The target is a bacterial DUF4911 domain-containing protein, with the sequence: MQITYLRIARAKIAWFKFILEGYDGLCILSTVDRDKGLVSVTYHPSSTAELFALLAALSPDLSPYWAPGAGTDV

The starting binder is a nanobody (VHH), with the sequence: QVQLQESGGGSVQAGGSLRLSCVASGSISSDRFDDWYRQAPGKQRELVAGINAKGMTDYGDFVKGRFTISRDNAKNTVYLQMDSLKPEDTAVYYCAALILYSSKGAARYWGHGTQVTVSS

Predicted structure:
């Protein structure tokens, strides 16, 4: 399993989780620090392309948005 | 390519009802999330309702049971039933879709918007 971290608007965490849970078997979203908007996305390596394509398509809706520590903009 | 077209907007008195429809055409997948947003002049766009790929629904806090999202997959149409409308619901309503394709692509699509006006 692989993990990526995102910082998103606190108010959008529940909605982001709701969206991702609808895509069967794609990933698991966990809240790391609700007050700072820090979440983790855990996924199997075989889901990498699908997950990051969805994240790229969602990125305008998740403002503010960035991937901490990875150097990846996703 | 997906195109989304809203219909059903208009003017109604407070306490009234409207039903919005959003028809999707083009390269559709069942791995889709559909939602409605609204934007009033001078305000940020806000979430109204969503329906995920499994058919589960969720709503913005201000909805308070007054609106219902549903989807007819056979017609590729998403509905927003709006009851007990208030002047505060006046806005342009947008449907949107987030689609995951089996070829590892994904895209976010937006409709053109439909005006809803609720007079007191």
């Amino acid at each position: 399993m692989q993990i990526t971290y995102l910082r998103i608007a606190r108010a959008k965490i529940a909605w982001f989780k709701f969206i991702l849970e609808g895509y069967d078997g794609l990933c698991i979203l966990s809240t790391v620090d609700r007050d700072k908007g820090l979440v983790s996305v855990t996924y199997h390596p075989s889901s990498t392309a699908e997950l990051f394509a969805l994240l790229a398509a969602l990125s305008p809706d998740l403002s503010p948005y960035w991937a901490p520590g990875a150097g990846t903009d996703v | 390519q997906v195109q989304l077209q809203e219909s059903g907007g208009g003017s109604v008195q407070a306490g009234g009802s409207l039903r919005l429809s959003c028809v999707a055409s083009g390269s559709i997948s069942s791995d889709r999330f559909d939602d409605w947003y609204r934007q009033a002049p001078g305000k940020q766009r806000e979430l109204v309702a969503g329906i995920n790929a499994k058919g589960m629904t969720d709503y913005g806090d201000f909805v308070k049971g007054r609106f219902t999202i549903s989807r007819d997959n056979a017609k590729n149409t998403v509905y927003l039933q709006m009851d007990s409308l208030k002047p505060e619901d006046t806005a342009v309503y947008y449907c949107a879709a987030l689609i995951l394709y089996s070829s590892k692509g994904a895209a976010r699509y937006w409709g053109h918007g439909t005006q809803v006006t609720v007079s007191s």

Residues are numbered sequentially along each chain, not by an antibody scheme. The target site is mostly helical. Trp15, Phe18, Ile19, Gly22 and the loop residue Tyr23 form an aromatic-rich surface, met chiefly by the binder's CDR1 and CDR2. CDR3 covers an aliphatic stretch of target Ala49, Ala53, Leu54, Ala57 and Leu58, bordered by acidic Glu50 and Asp61.

All structures and binding changes are computational predictions, not laboratory measurements. Each variant is built from and compared with the reference, the best design up to that point.

## Variant 1

The binder receives phenylalanine in place of Asn52, glycine in place of Ile99 and leucine in place of Ala106. Asn52 rests on target Phe18 and Gly22, Ala106 meets target Ala53 and Leu54, and Ile99 has no consistent partner. When these mutations are modeled, the complex is greatly destabilized. No reliable pose emerges, but the two enlarged side chains may lack room.

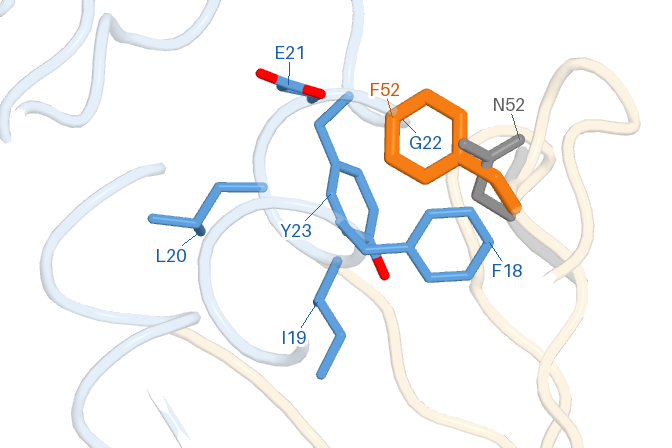
Phenylalanine (orange) in place of Asn52 (gray), overlaid on the reference pose, with target residues Phe18 to Tyr23 in blue. Only one of the repeated predictions is pictured each time, with dashes for its possible hydrogen bonds; some don't hold up in repeat predictions, and the text doesn't count them.

## Variant 2

This variant has lysine in place of Met56 and glycine in place of Ala107, residues that graze target Phe18 and Ala57, respectively. Introducing the pair increases predicted affinity, and the variant becomes the reference. Both positions remain peripheral, while binder Leu98 loses its backbone hydrogen bond to target Tyr23 and binder Ala106 loses contact with target Leu54. The contacts do not explain the gain.

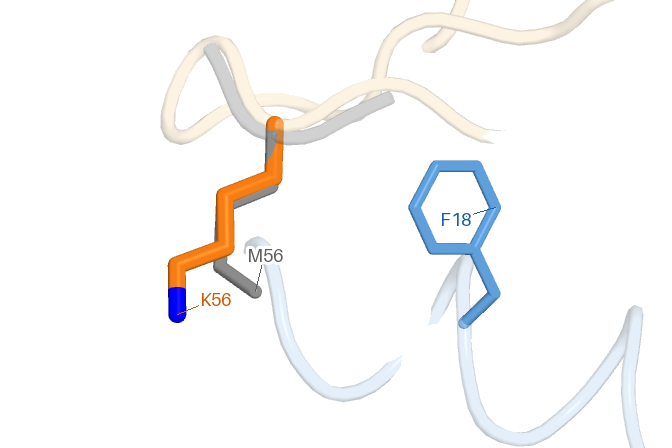
Lysine in place of Met56, with target Phe18.

## Variant 3

Binder Asp31 and Gly105 only brush target Tyr23 and Ala53, respectively. Leucine in place of Asp31, with alanine in place of Gly105, gives a better predicted binder, and both are carried forward. The new residues also make little contact, but binder Tyr37 gains a hydrogen bond to target Trp15, and binder Lys104 settles against target Ala49 and Glu50. The benefit may be indirect, through loop positioning.

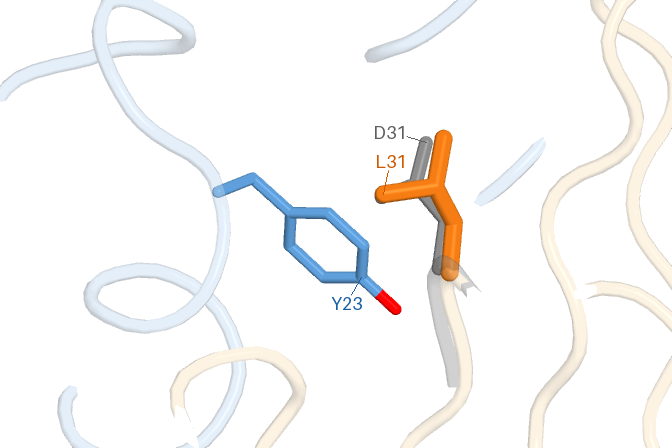
Leucine in place of Asp31, with target Tyr23.

## Variant 4

The mutations are isoleucine in place of Leu31, tyrosine in place of Phe33 and arginine in place of Lys104. Leu31 skims target Tyr23, Phe33 covers target Trp15, Phe18 and Ile19, and Lys104 meets target Ala49 and Glu50. When all three are modeled, the complex is stabilized, making this the reference.

Ile31 packs against target Tyr23, Tyr33 keeps the ring's contacts and adds a hydrogen bond to target Trp15, and Arg104 retains the lysine's partners. Binder Tyr37 loses its hydrogen bond to that tryptophan, and binder Leu47 its packing there. The new CDR1 interactions plausibly help, although no mutation is tested alone.

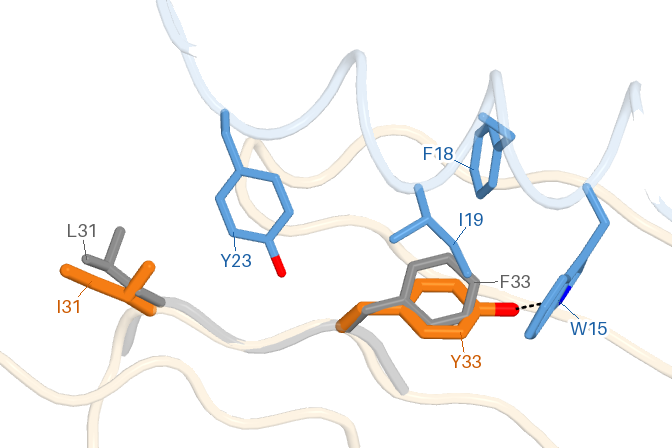
Tyrosine in place of Phe33 and isoleucine in place of Leu31, with target Trp15, Phe18, Ile19 and Tyr23.

## Variant 5

Tryptophan in place of Asn52 accompanies threonine in place of Leu100. Asn52 contacts target Phe18 and Gly22, hydrogen-bonding to the former's backbone, while Leu100 lies against target Tyr23, Glu50 and Leu54. Introducing both sharply decreases predicted affinity.

The pose shifts: Trp52 spreads over target Phe18, Ile19, Gly22 and Tyr23 without the hydrogen bond, Thr100 scarcely reaches that tyrosine, and binder Ile31 and Ala53 lose their packing. Added bulk at 52 and reduced nonpolar surface at 100 could both contribute.

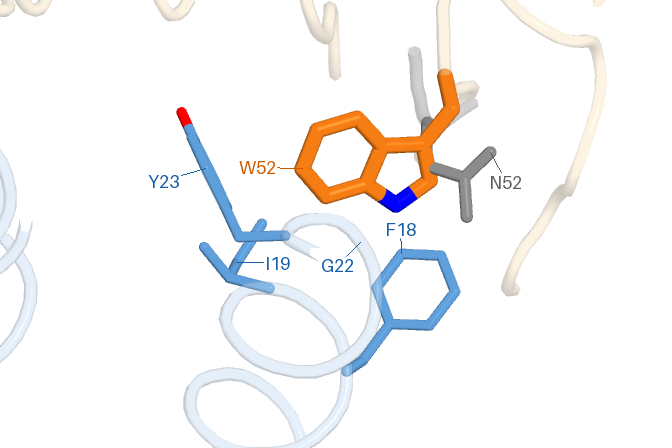
Tryptophan in place of Asn52, with target Phe18, Ile19, Gly22 and Tyr23 and the reference binder overlaid on the variant's pose.

## Variant 6

Binder Tyr33 hydrogen-bonds to target Trp15, and binder Leu98 sits on target Leu54 and Leu58. Phenylalanine in place of both Tyr33 and Leu98 yields a far worse predicted binder, with no dependable pose. Since earlier designs accommodate Phe33, crowding at 98 is a reasonable suspect, though the lost hydroxyl may also matter.

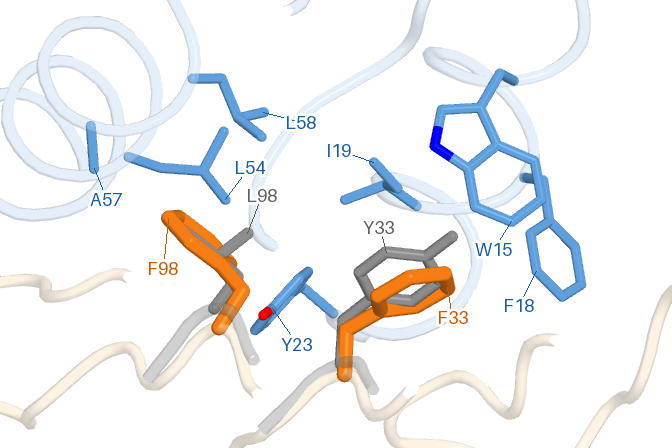
Phenylalanine in place of Tyr33 and Leu98, with target residues including Trp15, Phe18, Leu54 and Leu58.

## Variant 7

Valine in place of Ile31 is paired with threonine in place of Arg108. Ile31 contacts target Tyr23, while Arg108 lies across target Ala57 and forms a salt bridge with target Asp61. In the model, the complex is strongly destabilized. The binder adopts a different pose, with Val31 lacking a steady contact and Thr108 hydrogen-bonding to target Thr4. Losing the salt bridge may release an anchor that orients CDR3.

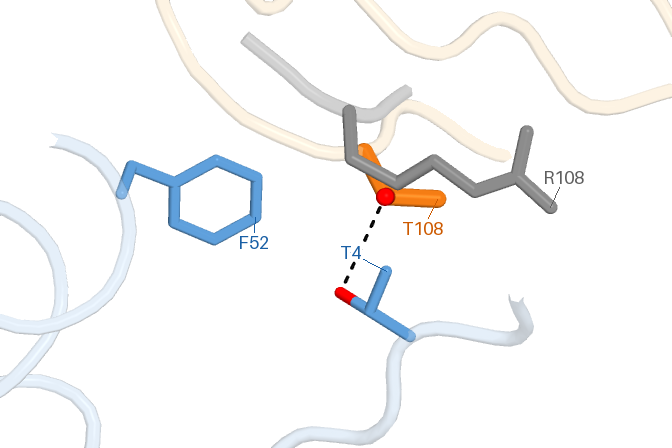
Threonine in place of Arg108, with target Thr4 and Phe52 and the reference binder overlaid on the variant's pose.

## Variant 8

Threonine in place of Arg108, the partner of target Asp61, now comes with isoleucine in place of Leu100, which contacts target Tyr23, Glu50 and Leu54. Introducing these mutations greatly lowers expected affinity. The binder cannot be placed with confidence. The mutation shared with variant 7 points to the missing arginine, although branching nearer the backbone at 100 could also disturb packing.

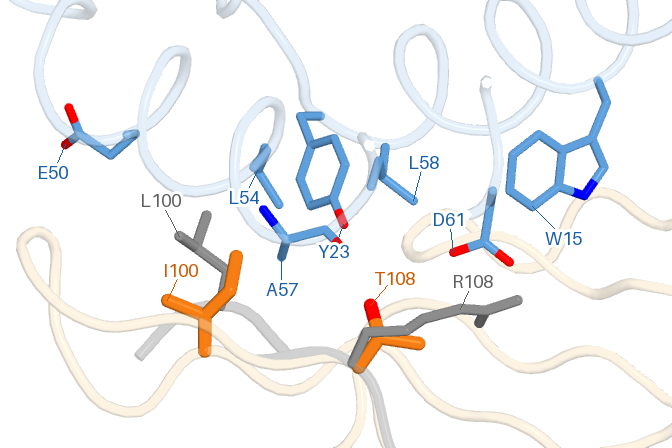
Isoleucine in place of Leu100 and threonine in place of Arg108, overlaid on the reference pose near target Tyr23, Leu54 and Asp61.

## Variant 9

Binder Asn52, Leu100 and Arg108 engage the target around Phe18, Leu54 and Asp61, respectively. Phenylalanine in place of Asn52, glutamine in place of Leu100 and lysine in place of Arg108 make a much worse predicted binder. Its pose is uncertain. Lysine preserves the charge, but that apparently cannot offset a ring at 52, a polar group at 100 or its own shorter reach.

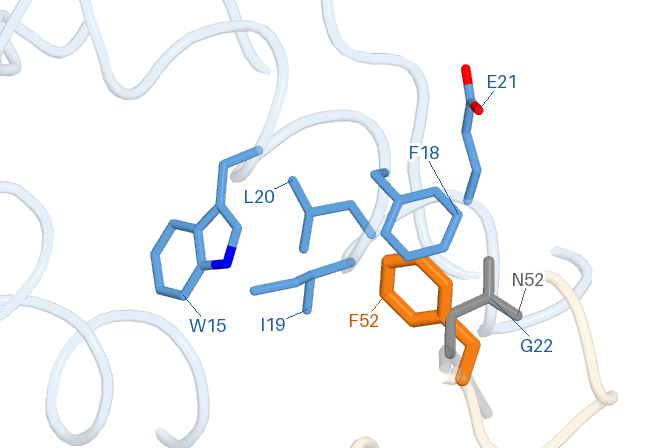
Phenylalanine in place of Asn52, overlaid on the reference pose near target Phe18, Ile19 and Gly22.

## Variant 10

CDR2 takes methionine in place of Ile51, which grazes target Phe18, and proline in place of Ala53, which rests on target Gly22 and Tyr23. When the pair is modeled, the complex is severely destabilized. Pro53 keeps the alanine's contacts, and Met51 has no steady partner. Binder Leu98 gains packing and a backbone hydrogen bond with target Tyr23, but binder Asn52 loses its hydrogen bond and binder Tyr33 its packing against target Trp15. Proline's constrained backbone may misalign the neighboring asparagine.

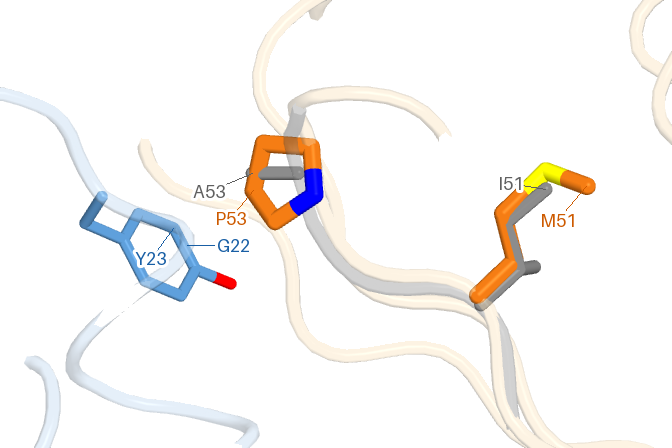
Proline in place of Ala53 and methionine in place of Ile51, with target Gly22 and Tyr23.

## Variant 11

This variant carries leucine in place of Ile31 and tryptophan in place of Asp58, residues that contact target Tyr23 and Phe18, respectively. Introducing them decreases predicted affinity. Trp58 reaches target Ala14, Trp15 and Phe18, and binder Leu47 returns to target Trp15, but Leu31 hardly meets target Tyr23. The added aromatic contact seems not to repay looser packing at 31 or removal of the aspartate.

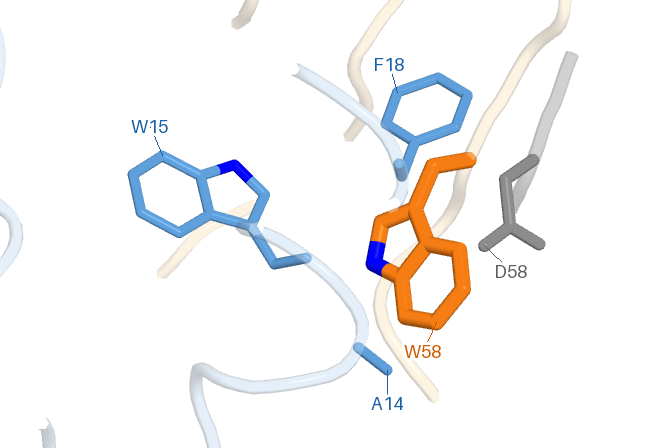
Tryptophan in place of Asp58, with target Ala14, Trp15 and Phe18.

## Variant 12

Binder Lys54 lies along target Glu21 and Gly22, hydrogen-bonding to the glutamate's backbone, and binder Leu98 meets target Leu54 and Leu58. Isoleucine in place of Lys54, with phenylalanine in place of Leu98, gives a far poorer predicted binder. No trustworthy pose results. Isoleucine's side chain cannot donate a hydrogen bond, and Phe98, as in variant 6, may be too large.

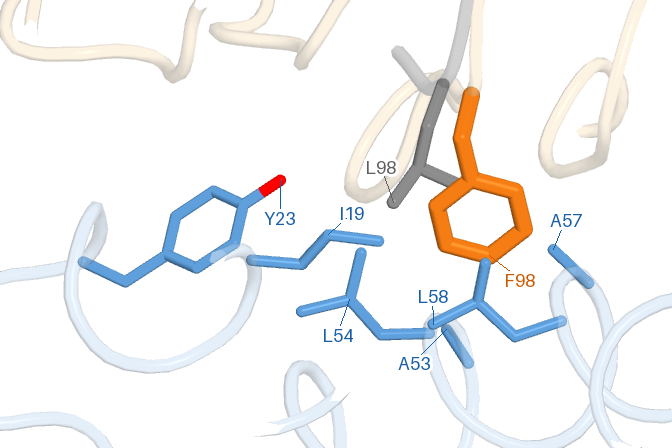
Phenylalanine in place of Leu98, overlaid on the reference pose near target Tyr23, Leu54 and Leu58.

## Variant 13

CDR3 receives lysine in place of Arg104, asparagine in place of Gly107 and tyrosine in place of Arg108. Arg104 contacts target Ala49 and Glu50, Gly107 brushes target Ala57, and Arg108 pairs with target Asp61. When these are modeled, the complex is greatly destabilized and its geometry is unresolved. Earlier references tolerate Lys104, so the lost charge at 108 or reduced flexibility at 107 is the likelier cause.

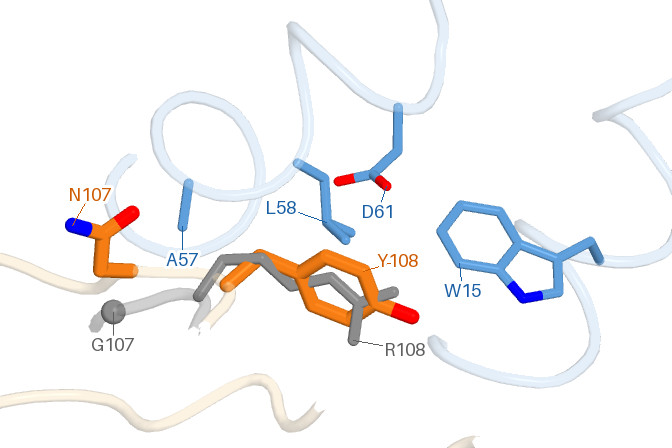
Tyrosine in place of Arg108 and asparagine in place of Gly107, overlaid on the reference pose near target Ala57 and Asp61.

## Variant 14

The mutations are tryptophan in place of Tyr33, valine in place of Asn52 and asparagine in place of Gly107. Tyr33 and Asn52 hydrogen-bond to target Trp15 and Phe18, respectively, while Gly107 skims target Ala57. Introducing all three steeply reduces computed affinity and leaves no reliable pose. Both hydrogen bonds are probably compromised, although a cost at 107 cannot be excluded.

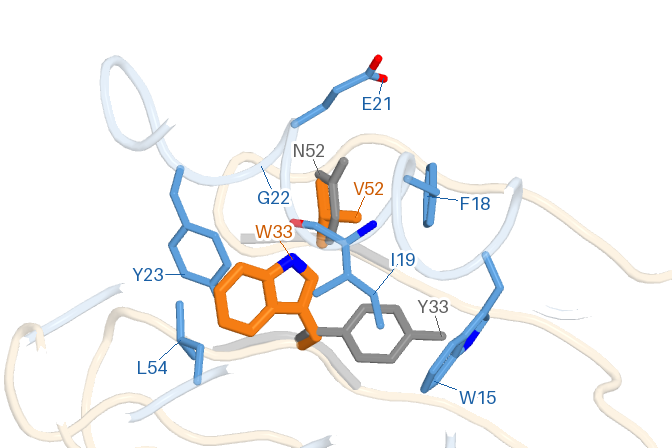
Tryptophan in place of Tyr33 and valine in place of Asn52, overlaid on the reference pose near target Trp15, Phe18 and Gly22.

## Variant 15

Binder Tyr33 covers target Trp15, Phe18 and Ile19, binder Lys56 grazes target Phe18, and binder Leu98 spans target Leu54 and Leu58. Valine in place of both Tyr33 and Leu98, with methionine in place of Lys56, produces a much weaker predicted binder.

Val33 contacts target Ile19 and Tyr23, Val98 retains only target Leu58, and Met56 remains peripheral. New contacts appear from binder Asp35 and Arg108 to target Trp15, and from binder Lys54 to target Asp24. Even so, the valines seem too short to fill the vacated space.

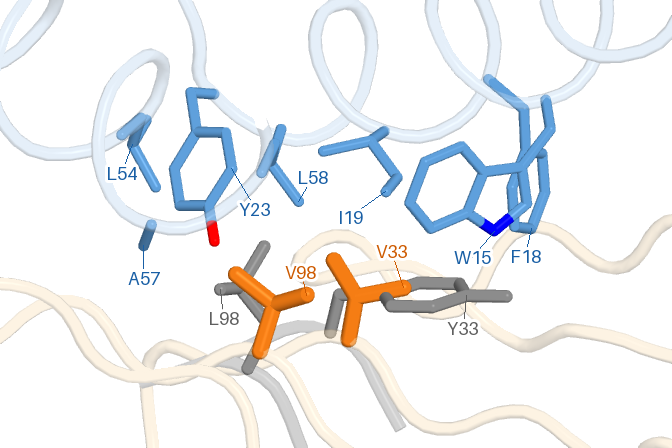
Valine in place of Tyr33 and Leu98, with target residues including Trp15, Ile19, Leu54 and Leu58.

## Variant 16

Phenylalanine in place of Asp35, which lightly touches target Trp15, is combined with valine in place of Asp58, which rests on target Phe18. The modeled complex is strongly destabilized. Val58 keeps that contact, and Phe35 packs against target Trp15, Phe18 and Ile19. Binder Tyr33, however, loses the first two of these partners and its hydrogen bond, meeting target Gly22 instead. The two binder rings appear to compete for one surface.

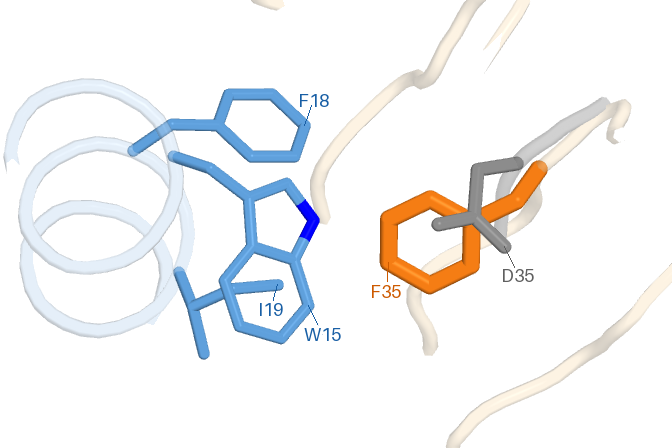
Phenylalanine in place of Asp35, with target Trp15, Phe18 and Ile19.

## Variant 17

This variant has arginine in place of Leu100, which contacts target Tyr23, Glu50 and Leu54, and isoleucine in place of Arg108, which contacts target Ala57 and Asp61. Introducing both greatly decreases predicted affinity, and the pose is undetermined. A charge on a largely nonpolar patch and the loss of the salt bridge are both plausible causes.

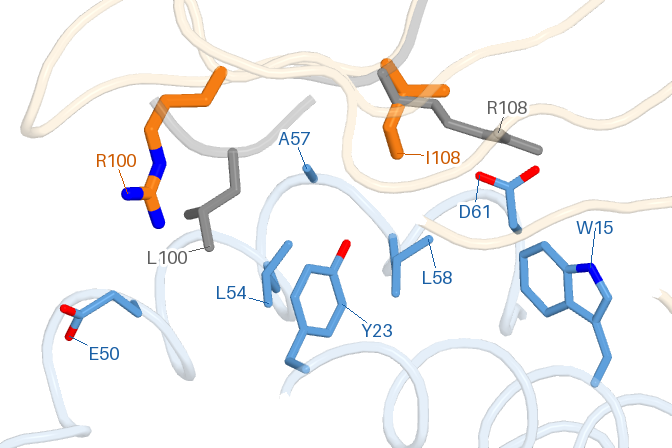
Isoleucine in place of Arg108 and arginine in place of Leu100, overlaid on the reference pose near target Tyr23, Leu54 and Asp61.

## Final design and target preferences

Variant 4 ranks highest, with a confidently modeled interface and far better predicted binding than the start. It carries Ile31, Tyr33, Lys56, Arg104, Ala105 and Gly107 from variants 2 to 4.

Its sequence is: QVQLQESGGGSVQAGGSLRLSCVASGSISSIRYDDWYRQAPGKQRELVAGINAKGKTDYGDFVKGRFTISRDNAKNTVYLQMDSLKPEDTAVYYCAALILYSSRAAGRYWGHGTQVTVSS

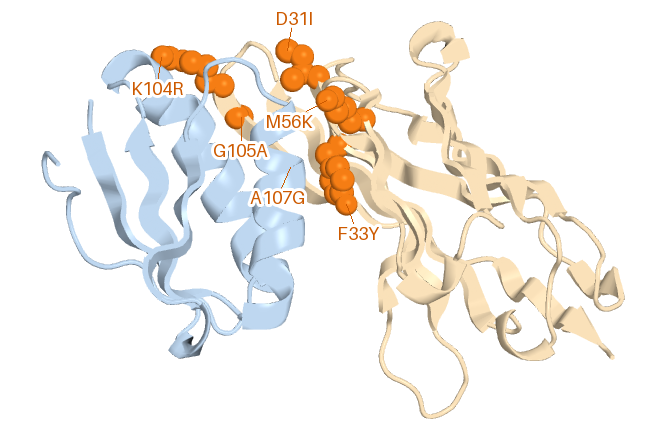
The whole final complex, with the target pale blue, the binder pale orange and side chains that differ from the start as orange spheres.

Because every variant combines mutations, preferences at single positions are inferences. In CDR1, the predictions favor tyrosine at 33, covering target Trp15, Phe18 and Ile19 while hydrogen-bonding to the tryptophan, and isoleucine at 31 against target Tyr23. In CDR2 they favor compact Asn52 and Ala53 over target Gly22, with binder Asn52 and Lys54 hydrogen-bonding to the target backbone and binder Asp58 beside target Phe18.

In CDR3, they favor leucines at 98 and 100 around target Leu54, small Ala106 against target Ala53, and Arg104 along target Ala49 and Glu50. Arginine at 108 supplies the salt bridge to target Asp61, and every variant replacing it ranks far lower, even the one with lysine.

The predictions argue against large or nonpolar side chains at binder position 52, proline at 53, a competing ring at 35, phenylalanine or valine at 98, and polar groups at 100. Overall, they favor closely fitted nonpolar side chains held by a few specific polar interactions over added bulk.